A nanobody against a Sphingomonas PqqD family protein

An asparagine sits at the heart of this site, on the short link between a beta strand and a helix, with hydrophobic and acidic residues nearby. It belongs to a PqqD family protein from Sphingomonas, and the binder is a nanobody. All structures and outcomes here are computed, and none has been tested at the bench.

Target sequence: MEHVEASKLMVRRGAGLIEAEVDGEMVGLHIQNGTCYSFNSTAAAIWKLVEDEKTLAEICAVLSDDFEIEADECEADVRVLLDDLASDGLVVLSAA

Starting nanobody: QVQLQESGGGLVQAGGSLRLSCAASGTSFRLSPVGWYRQAPGKERELVAGIAVSGSTNYADSVKGRFTISRDNAKNTVYLQMNSLKPEDTAVYYCAVENGIARLSDGELDYWGQGTQVTVSS

Modelled complex:
């Protein structure tokens, strides 16, 4: 998916995460792999955004507003984060 | 995988300066809070300086005015400029990143470097 354009890379939630908020931190239990996760502020923001399927371009537009950075500078960084989430099945990446 | 590499430690006389570097792969310092920690022999690891995703910084009282944390997003590197060094600053210094997700089954919430020794002689 690293070669897919940001406007064509679709991101949706994977199944199986039970999420909770503890002391302002997002945590989750993935029922299939049995792993508990803590999400930093950026990963939590992405998780909320992809309650409905979004493109990478849409995600970066929101995050760049929040962090006041250029959307294209954000894209490479967000791809790395999305790959990490996808490696454990927390999100699913597909080409449109 | 997240990998962090500290450098820039060494032996320095009191009143001197050092700049520590922490280079990362497998994570983005632009999108992740980063901190410098230190551990002196027989003491607990303590936060020295942190930089939030927003760019806001915070410091331990013992280093305020002497140490500066900064970030170079293009190089995916965080720095700790240490001025007016004192013998009590002698410690192993570690960088750590609050990566996008932490797998709590591993027992660690952050990813850590191997550390770099700073020794301040009187």
């Amino acid at each position: 998916m690293e070669h897919v354009e940001a406007s064509k890379l679709m991101v949706r939630r994977g199944a199986g995460l039970i999420e909770a908020e503890v002391d302002g931190e997002m945590v989750g239990l993935h029922i299939q792999n049995g792993t508990c996760y803590s999400f930093n502020s950026t990963a939590a923001a992405i998780w909320k955004l992809v309650e409905d399927e979004k493109t990478l371009a849409e995600i970066c537009a929101v995050l760049s507003d929040d962090f006041e950075i250029e959307a294209d500078e954000c894209e490479a960084d967000v791809r790395v984060l999305l790959d990490d989430l996808a490696s454990d099945g927390l999100v699913v990446l597909s080409a449109a | 995988q997240v990998q962090l590499q500290e450098s820039g430690g060494g032996l320095v006389q009191a009143g001197g300066s050092l700049r520590l570097s922490c280079a990362a792969s497998g994570t983005s310092f632009r999108l992740s809070p980063v901190g410098w920690y230190r551990q002196a022999p027989g003491k607990e690891r303590e936060l020295v300086a942190g930089i939030a995703v927003s760019g806001s910084t915070n410091y331990a009282d013992s280093v305020k005015g002497r140490f500066t944390i900064s970030r170079d997003n293009a190089k995916n590197t965080v720095y700790l400029q240490m001025n007016s060094l004192k013998p009590e600053d002698t410690a192993v210094y570690y960088c750590a990143v609050e990566n996008g997700i932490a797998r709590l089954s591993d027992g660690e919430l952050d990813y850590w470097g191997q550390g770099t020794q700073v020794t301040v002689s009187s």

Numbering runs sequentially along each chain, with no antibody scheme. At the start, the nanobody's CDR3 lies along the target's strand, its Gly100, Ala102 and Leu104 pairing backbone to backbone with target Asn40, Ser38 and Cys36. CDR1 rests against target Thr42 and Asp77.

The first trial changes Arg30 to Tyr and Pro33 to Ala in CDR1, and is strongly disfavored by the calculation. Arg30 forms a salt bridge with target Asp77 and touches Ile69 and Glu73, while Pro33 only grazes target Asn40. The variant cannot be placed reliably, and either mutation could be responsible.

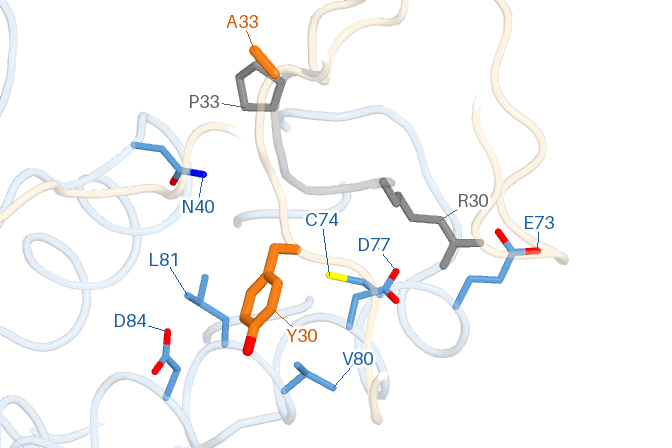
Arg30 to Tyr and Pro33 to Ala, overlaid on the earlier pose near target Asn40, Glu73 and Asp77, with old side chains gray, new ones orange and target residues blue. These views use one predicted model apiece and draw its polar contacts as dashes; a bond that most other predictions lack is treated as absent in the text.

The second trial takes Gly100 to Leu and Ile101 to Leu in CDR3, for a predicted gain. Leu100 keeps the backbone bond to target Asn40 and adds packing against Asn40, Thr42 and Leu81, where glycine has no side chain to offer. Leu101 stays on target Tyr37, Phe39 and Leu85 but leaves Asp84 and Leu90. The binder's Ser32 also gains a hydrogen bond to Asn40. Extra buried surface may help, though the mutations cannot be judged separately. Both enter the running best.

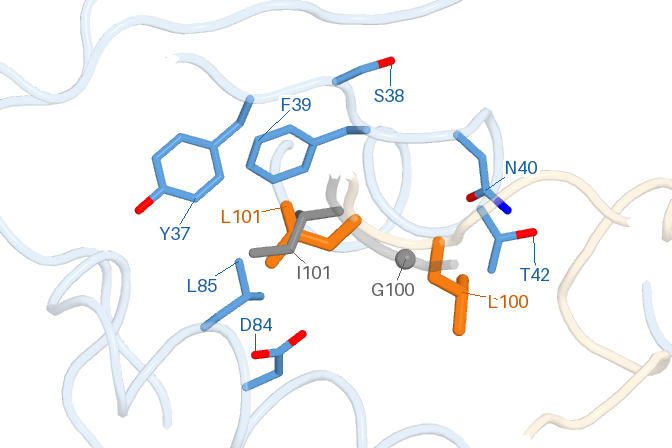
Gly100 to Leu and Ile101 to Leu, with target Tyr37, Phe39, Asn40, Thr42 and Leu85.

Next come Ser32 to Thr in CDR1 and Leu100 to Ser in CDR3, a large predicted loss. Both original residues touch target Asn40, and the variant finds no dependable pose. Serine's smaller hydrophobic surface or threonine's extra methyl could be the cause.

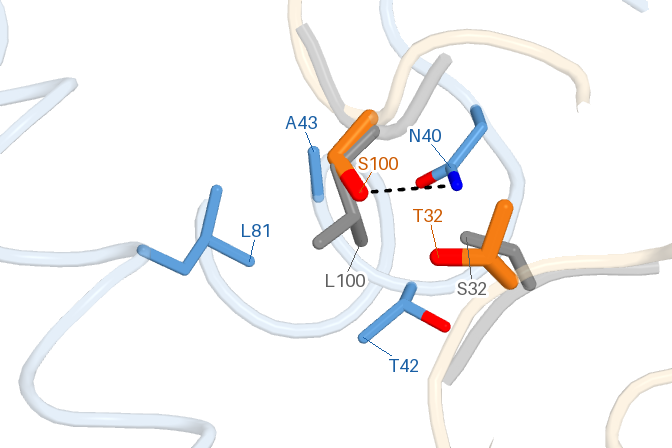
Ser32 to Thr and Leu100 to Ser, near target Asn40, Thr42 and Leu81.

Changing Glu98 to Asn in CDR3 is heavily disfavored. The glutamate lies close to target Glu25, so removing its charge should relieve repulsion, and the asparagine just brushes target Asn40. These contacts do not explain the result.

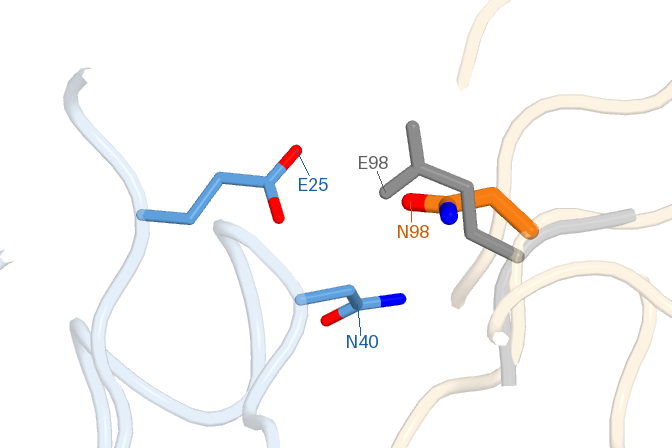
Glu98 to Asn, with target Glu25 and Asn40.

Leu31 to Pro, in CDR1, brings a predicted loss. Leucine packs against target Thr42, Phe67, Asp77 and Val78. Proline keeps the backbone bond to Thr42 but no longer reaches Phe67 or Val78, so its short ring probably fits this partly hydrophobic recess less well.

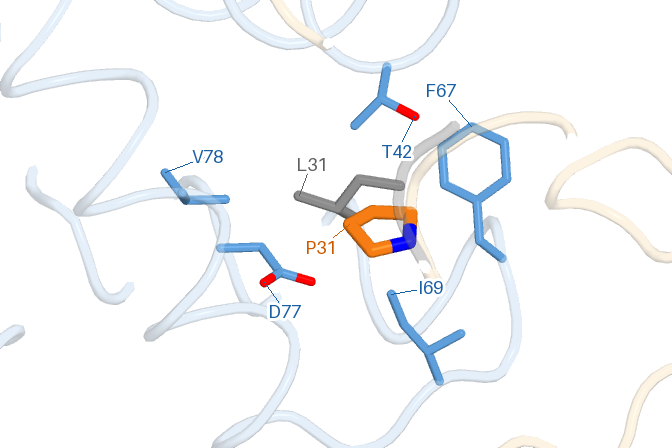
Leu31 to Pro, among target Thr42, Phe67, Asp77 and Val78.

The sixth trial pairs Leu31 to Phe with Gly55 to Ser in CDR2, and the calculation strongly disfavors it. Phe31 retains the leucine's contacts and adds target Leu81, while Ser55 loses the glycine's faint touch on target Glu68. Elsewhere the binder's Leu100 comes off Asn40, and its Asn73 loses a bond to the Glu68 backbone. The ring may shift the binder, but the serine could equally be responsible.

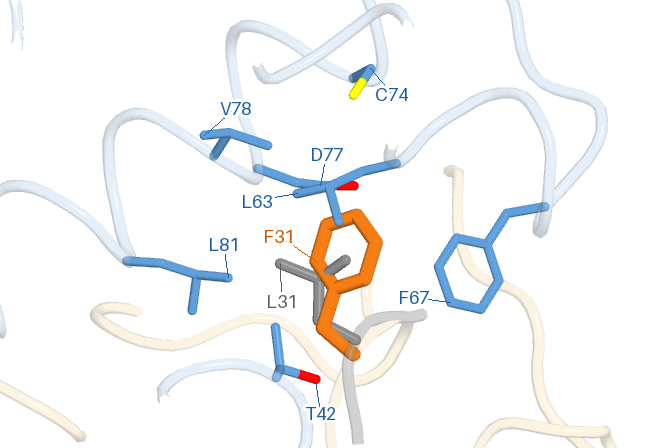
Leu31 to Phe, with target Thr42, Phe67, Val78 and Leu81.

Leu31 to Tyr, made alone, is disfavored. The residue gains hydrogen bonds to target Asp77 and, through its backbone, Asn40, and trades Val78 for Leu81. However, the binder's Arg103 loses its salt bridge with target Asp84. Accommodating the larger ring may cost more elsewhere than it returns locally.

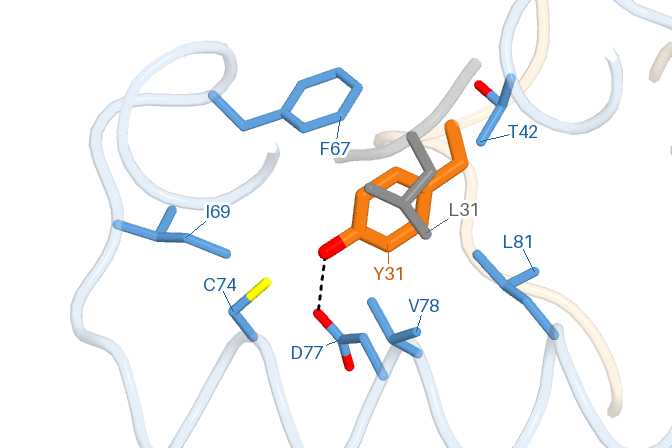
Leu31 to Tyr, beside target Thr42, Phe67, Asp77 and Leu81.

Back in CDR3, Leu100 to Tyr gives a predicted loss. The backbone bond to target Asn40 and the contact with Leu81 survive, but packing on Asn40 and Thr42 goes. A flat ring seems to fit this corner less well than a branched aliphatic chain.

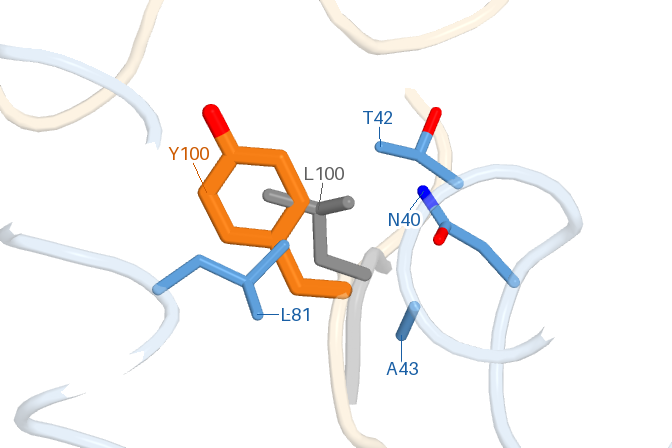
Leu100 to Tyr, with target Asn40, Thr42 and Leu81.

With Leu101 to Pro, the outcome is a large predicted loss. Leucine covers target Tyr37, Phe39 and Leu85, whereas the proline variant has no trustworthy pose. Proline has less reach and a constrained backbone, which probably suits neither that hydrophobic patch nor the strand pairing on either side.

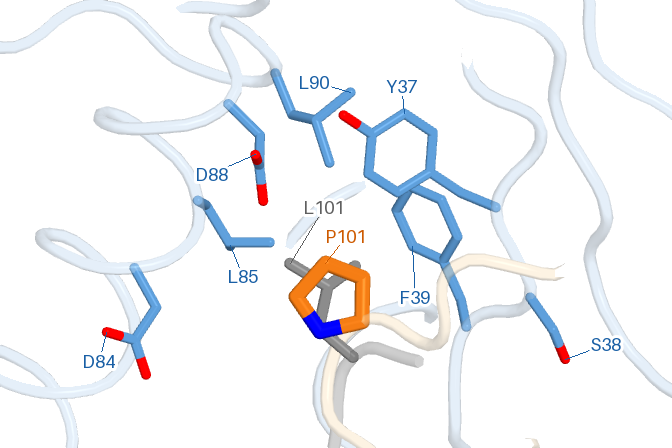
Leu101 to Pro, facing target Tyr37, Phe39 and Leu85.

The tenth trial changes Arg103 to Ala and Leu104 to Ala, and is strongly disfavored. Arg103 lies over target Thr35 and Tyr37 and forms salt bridges with Asp84 and Asp88. Leu104 packs along target Cys36, Tyr37 and Ser38. With both CDR3 side chains cut back, the placement becomes uncertain. Lost charge pairing and lost packing are both plausible causes.

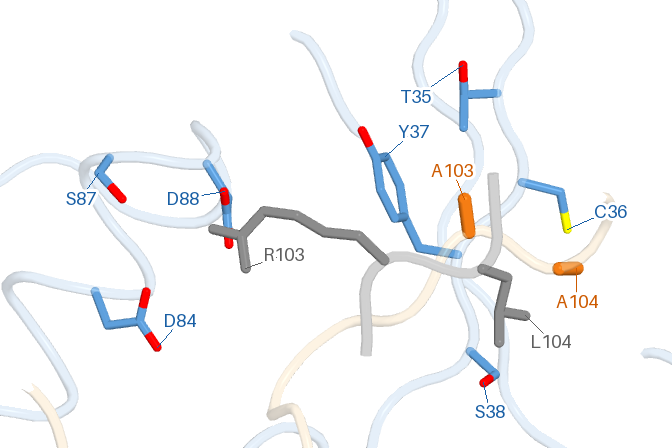
Arg103 to Ala and Leu104 to Ala, with target Cys36, Tyr37, Asp84 and Asp88.

Ala102 to Ile, also in CDR3, produces a large predicted loss. Alanine's contribution is a backbone bond to target Ser38, and with isoleucine no reliable complex emerges. Although isoleucine generally suits strands, there may be too little room for it here.

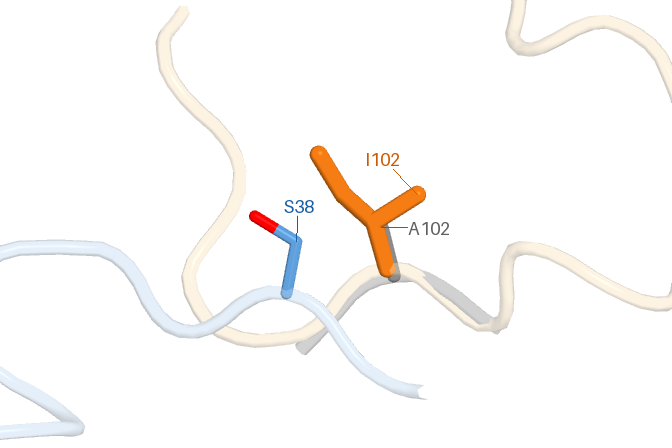
Ala102 to Ile, opposite target Ser38.

Returning to CDR1, Leu31 to Lys is sharply disfavored, and the binder has no convincing placement. Target Asp77 offers an opposite charge nearby, but the leucine also lies against Phe67 and Val78, where burying an ammonium group would probably be costly.

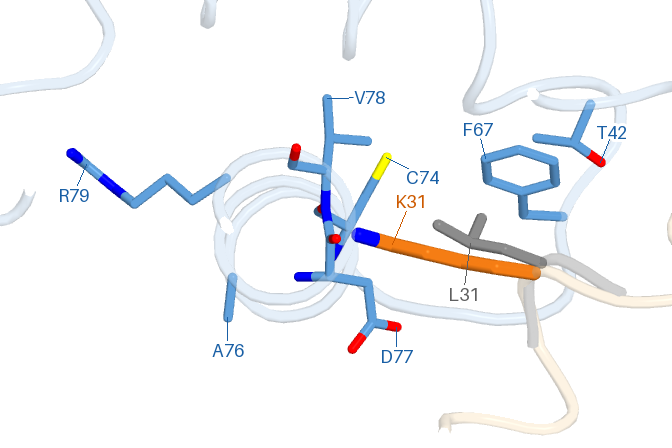
Leu31 to Lys, overlaid on the earlier pose near target Thr42, Phe67, Asp77 and Val78.

The thirteenth trial makes Arg30 to Tyr on its own, and the calculation favors it. Arginine's salt bridges with target Glu73 and Asp77 give way to a ring that packs on Phe67, Ile69 and Asp77 and hydrogen bonds to Asp77. Tyrosine appears to serve both the hydrophobic and acidic sides of this spot, and it joins the running best. The first trial's loss may therefore reflect Ala33 or the earlier CDR3 sequence.

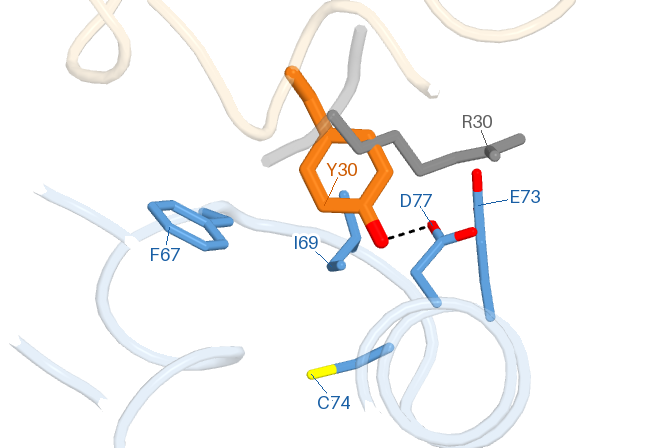
Arg30 to Tyr, with target Phe67, Ile69, Glu73 and Asp77.

Pro33 to His, in CDR1, yields a predicted gain. Proline skims target Asn40, and histidine makes no lasting target contact, so the effect is probably indirect. The binder's Glu98 gains a hydrogen bond to Asn40, its Leu100 exchanges Thr42 for Leu81, and its Ser105 settles on target Thr35. His33 is carried forward.

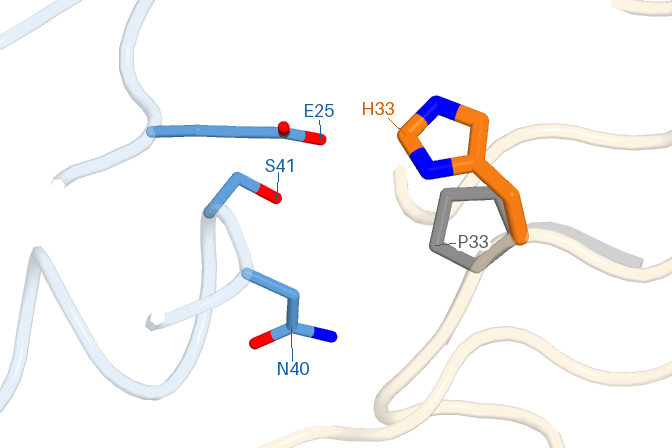
Pro33 to His, near target Glu25, Asn40 and Ser41.

Leu31 to Ile is strongly disfavored by the calculation. Both isomers make backbone bonds to target Asn40 and Thr42 and pack on Phe67 and Asp77. The binder's Glu98 loses its bond to Asn40, while its Tyr30 gains one to the target's Glu73 backbone. Branching nearer the main chain may strain CDR1, but the contacts hardly account for so large a loss.

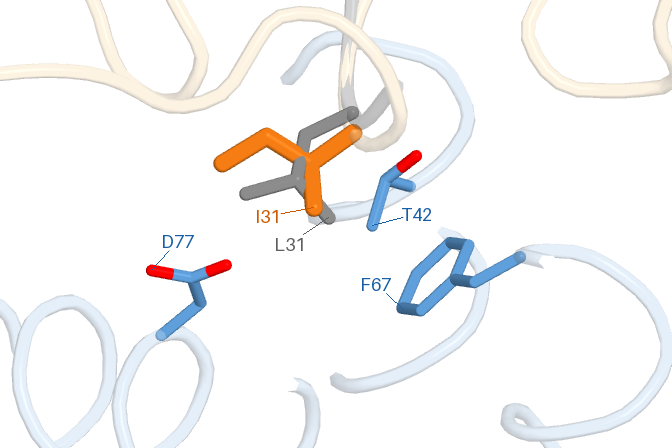
Leu31 to Ile, with target Thr42, Phe67 and Asp77.

Tyr30 to Phe, in CDR1, is a large predicted loss. Without the hydroxyl, the hydrogen bond to target Asp77 disappears, along with packing on Phe67 and Asp77, leaving only Ile69. The binder's Leu100 and Ser105 also lose some packing. The hydroxyl probably holds the ring in place.

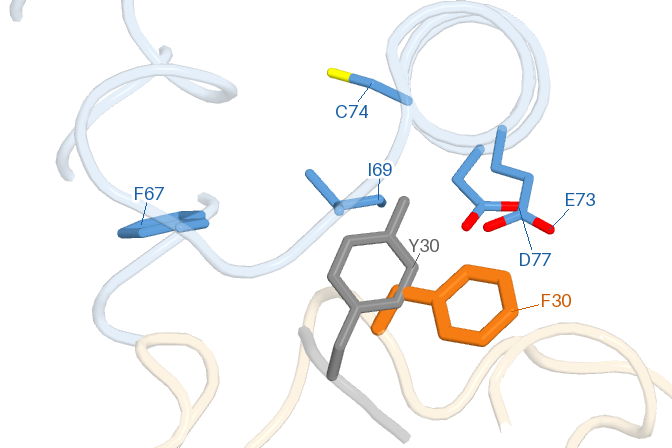
Tyr30 to Phe, with target Phe67, Ile69 and Asp77.

The best design overall comes from the fourteenth trial and carries Arg30 to Tyr, Pro33 to His, Gly100 to Leu and Ile101 to Leu. It is a large predicted gain over the start, with a confidently modelled interface.

Final nanobody: QVQLQESGGGLVQAGGSLRLSCAASGTSFYLSHVGWYRQAPGKERELVAGIAVSGSTNYADSVKGRFTISRDNAKNTVYLQMNSLKPEDTAVYYCAVENLLARLSDGELDYWGQGTQVTVSS

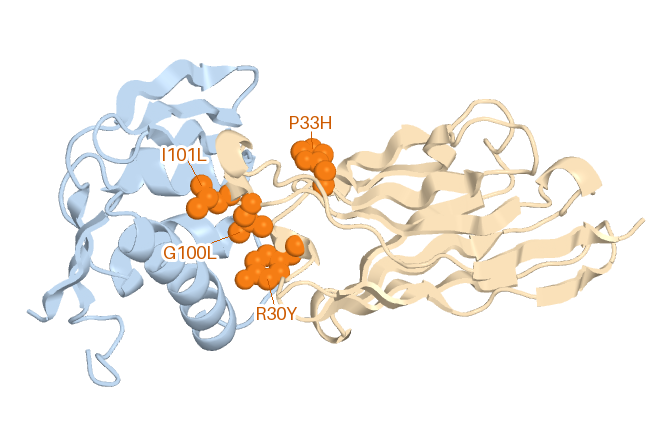
The final complex, with the target pale blue, the binder pale orange and side chains that differ from the start as orange spheres.

For this target, the predictions favor a CDR3 that pairs with the backbone of Cys36, Ser38 and Asn40. On the binder, that goes with leucine at 100 against target Asn40 and Leu81, leucine at 101 over target Tyr37, Phe39 and Leu85, and a small alanine at 102. Arg103, which meets target Asp84 and Asp88, and Leu104 are worth keeping, though they are tested only together. So is Glu98, despite the like charge nearby.

In CDR1, the predictions favor tyrosine at 30, offering a ring to target Phe67 and Ile69 and a hydroxyl to Asp77. They prefer leucine at 31 to every replacement tried, and histidine to proline at 33, with Ser32 bonding to target Asn40. On the same evidence, avoid proline at binder positions 31 and 101, tyrosine at 31 and 100, lysine or isoleucine at 31, phenylalanine at 30, asparagine at 98 and isoleucine at 102.